The target is the proteinase inhibitor I42 chagasin domain-containing protein from Silvanigrellales.

Target sequence: MKKLTALATLCLSAPFLLAGCTSSSRTYELPKQADYQGYEIIDGVDKDTVSIEADKGDKIAVVIRDISTTAYSYIEPRYSNSMVTYEGSSKCCTPSSLLMGASGNAVYKFSFLGKGKTTIKIIARHKGESTTANSLDSDKVFTINVEVD

Starting minibinder sequence: DELDDIAREIIEILQREGSISLEELKRLYKKYGIRIVIIYKEDDDEYRIMRSKDKKLNFILTVKDNRVIEAGLYELN

Predicted structure:
Amino acid sequence: MKKLTALATLCLSAPFLLAGCTSSSRTYELPKQADYQGYEIIDGVDKDTVSIEADKGDKIAVVIRDISTTAYSYIEPRYSNSMVTYEGSSKCCTPSSLLMGASGNAVYKFSFLGKGKTTIKIIARHKGESTTANSLDSDKVFTINVEVD
Amino acid sequence: DELDDIAREIIEILQREGSISLEELKRLYKKYGIRIVIIYKEDDDEYRIMRSKDKKLNFILTVKDNRVIEAGLYELN
């Protein structure tokens, strides 16, 4: 099998990164796989959604841009506790361009308990709003659509 | 590993038939024991990603109108 190298100078048909060159010119780093053994690391930075197909027992570590340095803060993710275990979140991945105060990413960990289709929502809400409201128009939502087989 | 095997069969089917239905694709996942598939949507296209065991390779499928029309193997960090 021949390998195609998608390093910085090669723009192939991988346009989910907006023109294929963005993966080679990213201003952020993904977490190291060694720090997330047993997890599939999923790049959700600068996206609103990702979909996955997984099996029962699989684990994911979803990376999103950490916007908590703005007027927003993250509330508890929304998920079906019969199908999904939320395993916590952490901050990571200070950009390599490294100005003081540069934002990093957040990593959200989940595992899958039950078969079927479900949705996980990672919600950034404007500071000062109620953390118990189901949804607000101003919420910034990252959506994970999951089908577990 | 199973990524090499499913990639070979998918490419052979694409060369022979030009496209693969999502139903046939799911049958291939099961045949080769593929567990996690990552799906991104961009405009009218959908991209499905399978990773090698060592996480150094991505096999990326382009889906249009619910059919796989293109596949490629990529080395990513």

Every structure and binding outcome described here comes from computation rather than experiment.

## Design 1: D45Y

Following D45Y, the binder is predicted to bind the target more strongly. Binder position 45, on strand 2, has no lasting target contact as either aspartate or tyrosine. The pose shifts, and binder I38 now packs against target I52, so the benefit may be indirect. This design becomes the template, the best so far and the base for further swaps.

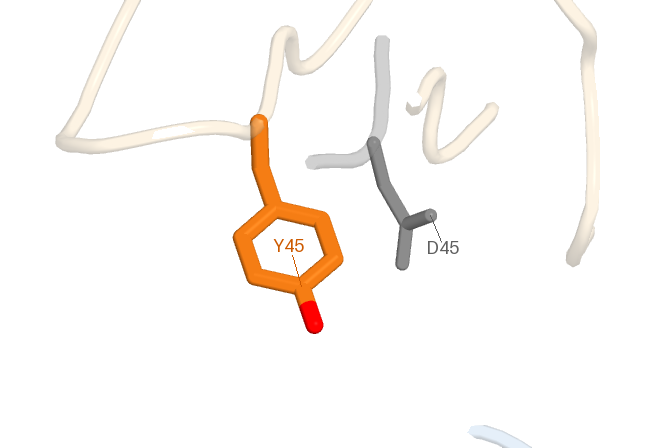
D45Y, with the old side chain in gray and the new in orange; target residues, otherwise blue, are too distant to be drawn. In every panel, a dashed line is a polar contact in that particular model; only those that persist from model to model count as bonds in the text.

## Design 2: D4I

Predicted affinity for the D4I variant goes down sharply. Binder D4 sits on helix 1 without a steady hold on the target, yet with isoleucine there the binder cannot be placed reliably. The contacts do not explain the loss, and the template stands.

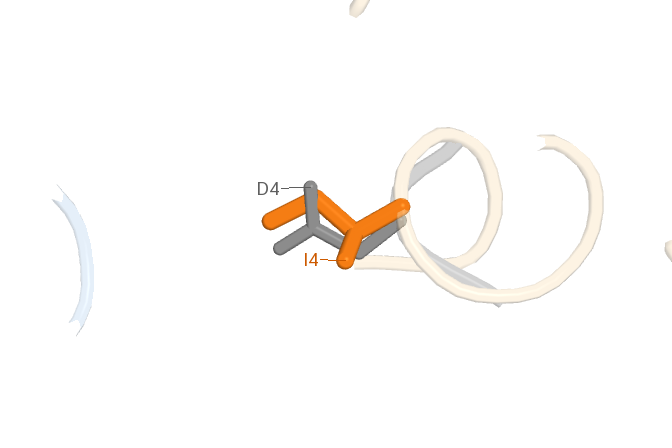
D4I overlaid on the template's pose, with no target residue near enough to draw.

## Design 3: E70W

The expected effect of E70W on affinity is strongly detrimental. In the template, E70 on strand 4 has no stable target partner. The tryptophan only grazes target L17 and L18, and the pose moves. Its bulky ring may disturb the fit while burying too little surface to compensate. The swap is dropped.

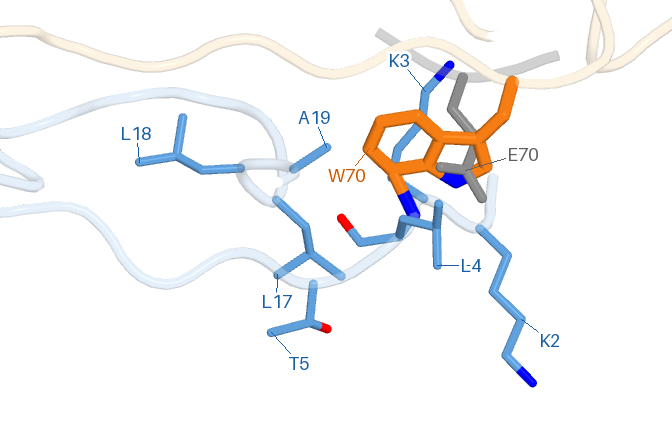
E70W with nearby target residues, including L17, L18 and A19.

## Design 4: I39T

After I39T, the binder is predicted to show a large loss in affinity relative to the template. Binder I39, on strand 1, forms a backbone-to-backbone hydrogen bond with target S51 and rests against target S51 and E53. Threonine keeps the bond and the S51 packing but loses E53. The pose shifts, and binder V37 picks up packing with E53 without rescuing the design. Backbone pairing alone appears insufficient here, and the larger, nonpolar isoleucine probably covers the target strand better. I39 stays.

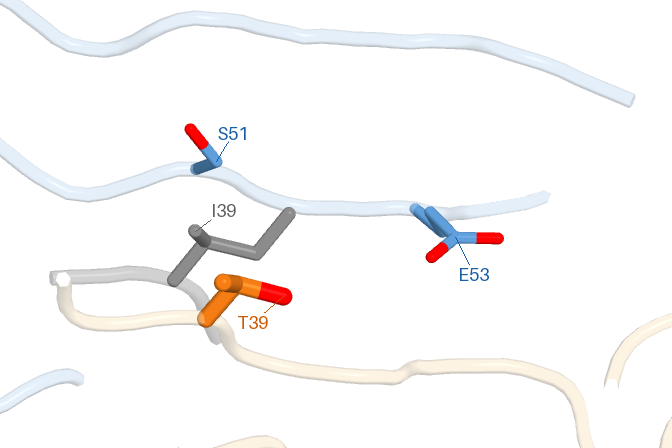
I39T beside target S51 and E53.

## Design 5: G72L

Once G72L is in the sequence, modelled affinity is about unchanged. Binder G72, on strand 4, makes no regular target contact, and leucine just brushes target F16 in a shifted pose. The added side chain seems tolerated but offers little packing, and it is not carried forward.

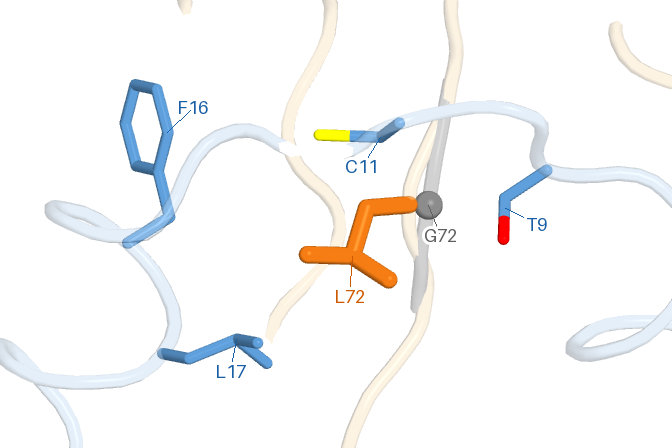
G72L with target T9, C11, F16 and L17, the old binder overlaid on the new pose.

## Design 6: L73Q

Following L73Q, the binder is expected to bind much more weakly. Binder L73, on strand 4, has only a glancing contact with target C11, and the glutamine variant has no dependable pose. So light a contact hardly accounts for the loss. One possibility is that the leucine supports the binder's own hydrophobic core. The template keeps L73.

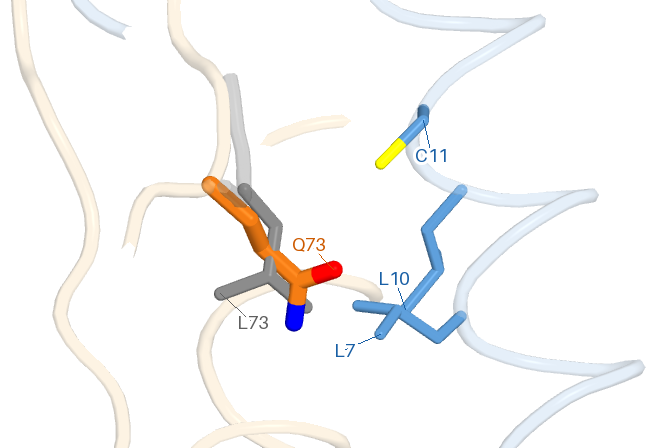
L73Q overlaid on the template's pose, near target L7, L10 and C11.

## Design 7: Y74G

Predicted affinity for the Y74G variant falls steeply. Binder Y74, also on strand 4, lies against target F16 and hydrogen-bonds to its backbone. With glycine, the binder's position on the target becomes uncertain. Glycine removes both ring and hydroxyl and generally destabilizes strands, so lost contacts and a looser fold may each contribute. Y74 is retained.

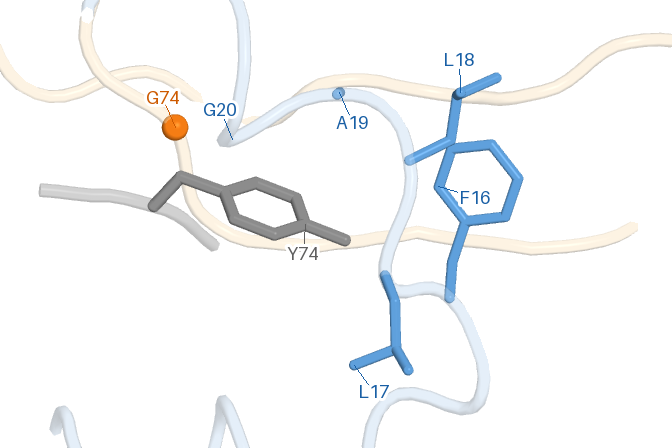
Y74G overlaid on the template's pose, with target F16 through G20.

## Design 8: I36Y/Y74L

The computed effect of I36Y/Y74L on affinity is severely detrimental. Binder I36, in the loop before strand 1, nestles against target E40 and D58, while binder Y74 engages target F16. The variant yields no trustworthy pose from which to read new contacts. Tyrosine may crowd position 36, and leucine at 74 lacks the aromatic ring and hydroxyl, but the loss cannot be assigned to either swap. Neither is kept.

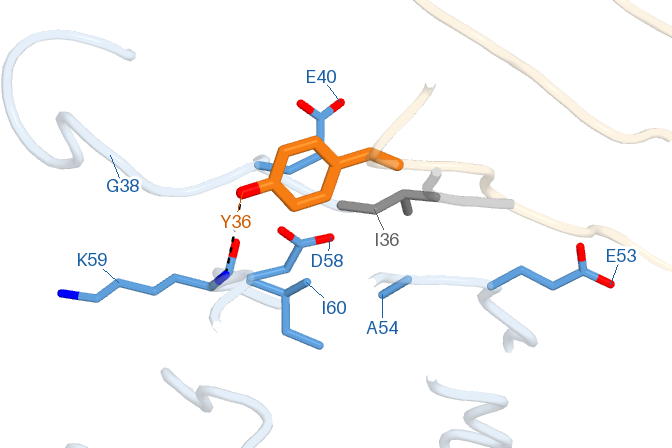
I36Y among nearby target residues, including E40, A54 and D58.

## Design 9: R51L

After R51L, the binder shows a large predicted loss in affinity against the template. Binder R51, on strand 2, forms a salt bridge with target E40 and a hydrogen bond to the backbone of target I41. Leucine holds no steady contact, and the binder adopts a different pose. Arginine's long reach and charged, hydrogen-donating tip likely help set the binder's orientation. R51 stays.

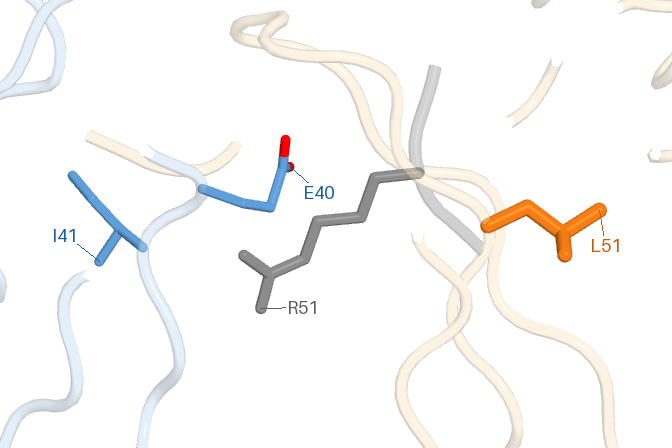
R51L beside target E40 and I41.

## Design 10: D4I/N58E

Once D4I/N58E is in the sequence, affinity is predicted to be higher. Neither binder position, 4 on helix 1 or 58 on strand 3, has a persistent target contact before or after. The pose shifts, but the contacts leave the gain unexplained. D4I alone fares far worse on the same template, so N58E appears to make the difference when I4 is present, although its effect alone is untested. Both swaps join D45Y in the template.

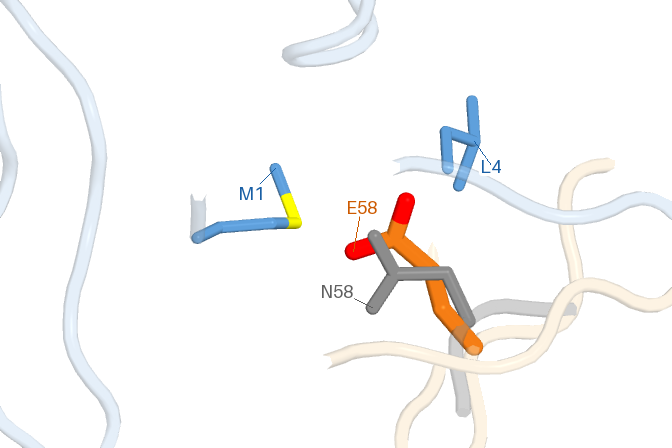
N58E with target M1 and L4, the old binder overlaid on the new pose.

## Design 11: G72W

Following G72W, the binder is modelled as binding more weakly. In the current template, G72 just skims target A8. Tryptophan packs against target L7 and L10, and the pose shifts. Since leucine is roughly neutral here on the previous template, the larger ring may cost more in overall fit than its hydrophobic contacts return. G72 remains.

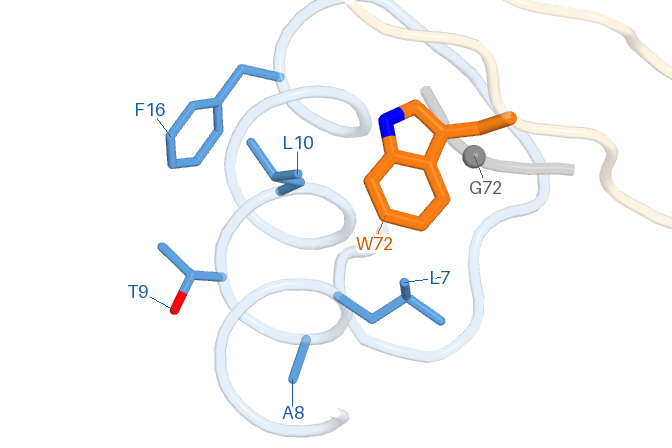
G72W with target L7, A8, T9, L10 and F16.

## Design 12: I36T

Predicted affinity for the I36T variant goes down. Threonine preserves the binder loop's packing against target E40 but trades packing on target D58 for a hydrogen bond. Binder K26 also gains a salt bridge with target E53. These polar gains apparently fail to replace the fit of isoleucine, a reminder that acidic side chains also have carbon stems that a nonpolar neighbor can cover. The template keeps I36.

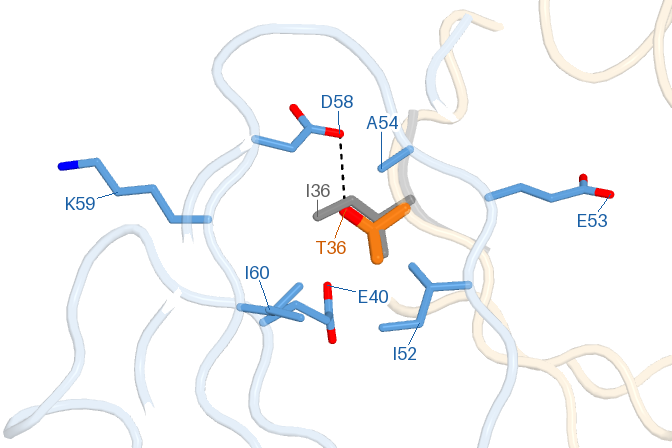
I36T among nearby target residues, including E40, E53 and D58.

## Design 13: R51A

The expected effect of R51A on affinity is heavily detrimental. Alanine can supply neither the salt bridge to target E40 nor the hydrogen bond to the target I41 backbone, and no convincing pose emerges. With both leucine and alanine faring so poorly, binder position 51 seems to need arginine's polar chemistry, which a nonpolar group of either size cannot replace. The swap is set aside.

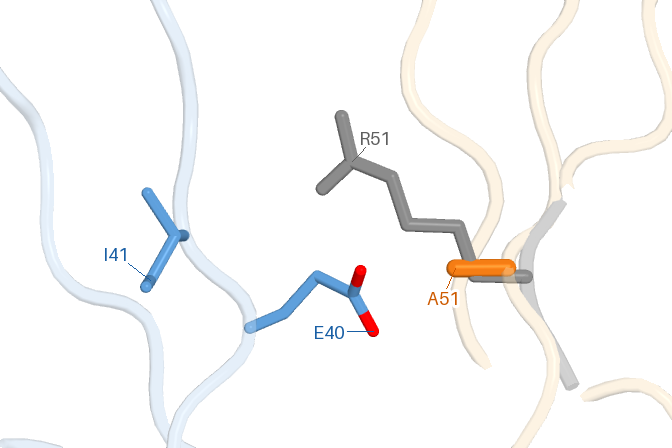
R51A overlaid on the template's pose, beside target E40 and I41.

## Design 14: L14N

After L14N, predicted affinity is roughly on a par with the template's. Binder L14, on helix 1, has no consistent target contact, whereas asparagine settles against target L7. The pose shifts, and binder I36 adds packing with target A54. The new contacts bring no clear net benefit, so L14 stays.

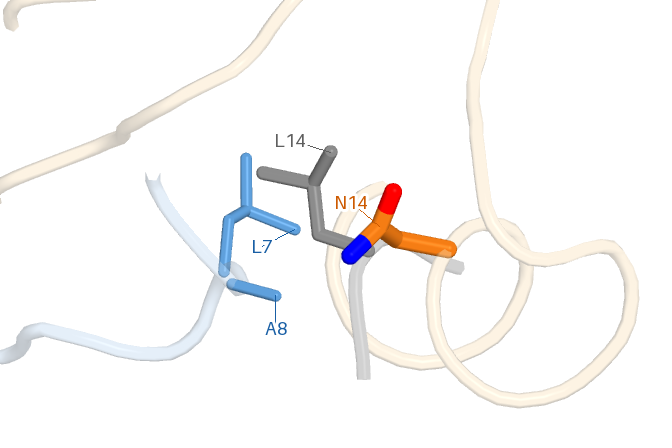
L14N with target L7 and A8, the old binder overlaid on the new pose.

## Design 15: Y29K

Once Y29K is in the sequence, computed affinity is higher. Binder Y29, on helix 2, makes only faint contact with target E53, while lysine forms a salt bridge with it. A flexible, positive side chain plausibly suits this carboxylate better than a neutral ring. The pose shifts and binder I36 gains packing with target A54, though that contact also appears with L14N without a gain, which points toward the salt bridge as the cause. Y29K enters the template.

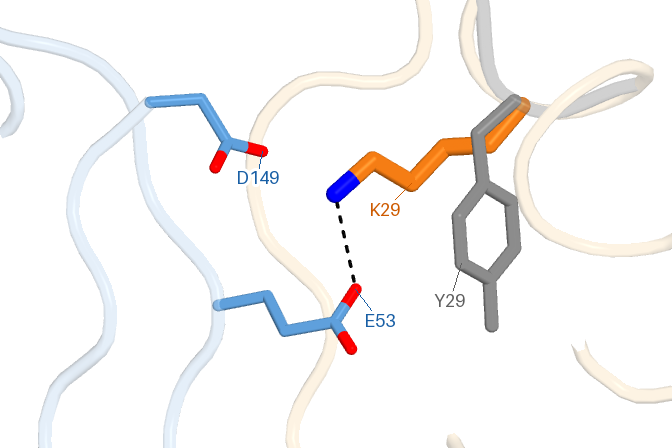
Y29K with target E53 and D149, the old binder overlaid on the new pose.

## Design 16: R35N/K55T

Following R35N/K55T, the binder is predicted to bind far more weakly. Both binder positions lie in loops. Binder R35 packs against and salt-bridges target D55 and D58, and hydrogen-bonds to the backbone of target K56. Binder K55 leans on target Q33 and pairs with the charge of target E40. With shorter, neutral residues, the binder finds no well-defined pose. Lost charge pairing is a likely cause, but each swap's share is unknown. Neither is carried forward.

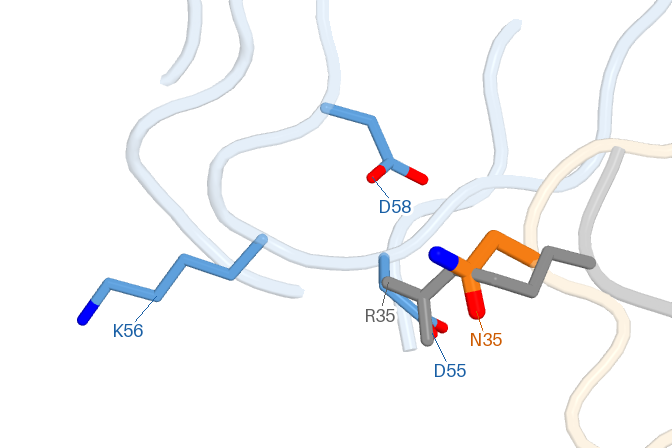
R35N beside target D55, K56 and D58.

## Design 17: R35K

Predicted affinity for the R35K variant goes down. In a shifted pose, the binder's lysine still packs against target D58, but the salt bridges, the packing on target D55 and the hydrogen bond to target K56 are gone. Positive charge alone seems inadequate, probably because arginine's broad guanidinium group can engage several partners at once. The template keeps R35.

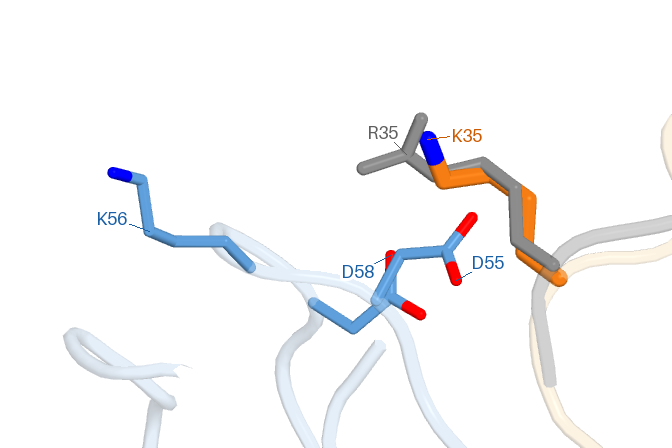
R35K beside target D55, K56 and D58.

## The best design

Design 15 ranks highest, carrying D4I/Y29K/D45Y/N58E relative to the start. Its predicted binding is far better than the starting design's, and its interface is modelled with confidence.

Final sequence: DELIDIAREIIEILQREGSISLEELKRLKKKYGIRIVIIYKEDDYEYRIMRSKDKKLEFILTVKDNRVIEAGLYELN

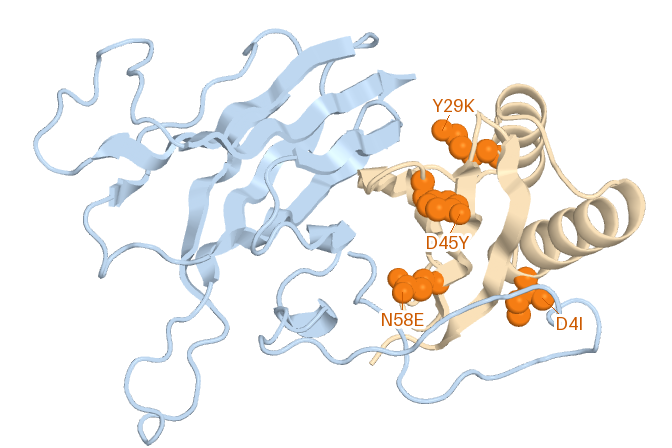
The whole final complex, with the target in pale blue, the binder in pale orange and side chains that differ from the start as orange spheres.

## What the target favors

The predictions favor a binder whose strand 1 pairs with the target's strand, through backbone hydrogen bonds from binder V37 to target E53 and from binder I39 to target S51. Nonpolar side chains fill in around this pairing. Isoleucine is preferred over threonine at binder positions 36 and 39, and binder I38 covers target E40, I42 and I52. Binder Y40 rests on target D43, K47 and V50 and hydrogen-bonds to the D43 backbone.

Around that strand, the predictions favor positive side chains facing the target's acidic surface. Arginine is preferred at binder position 35, for target D55 and D58, and at binder position 51, for target E40 and the I41 backbone. Lysine at binder position 29 joins binder R48 in pairing with target E53. Binder K26 and K55 reach target E147 and E40, respectively, though neither is tested alone.

The predictions disfavor nonpolar replacements for binder R51, and even lysine in place of R35. On binder strand 4, they favor keeping L73 and Y74 and avoiding tryptophan at 70 or 72, where added hydrophobic contact brings no gain. Binder Y45 and the I4/E58 pair are favored without steady target contacts, while I4 without E58 is best avoided.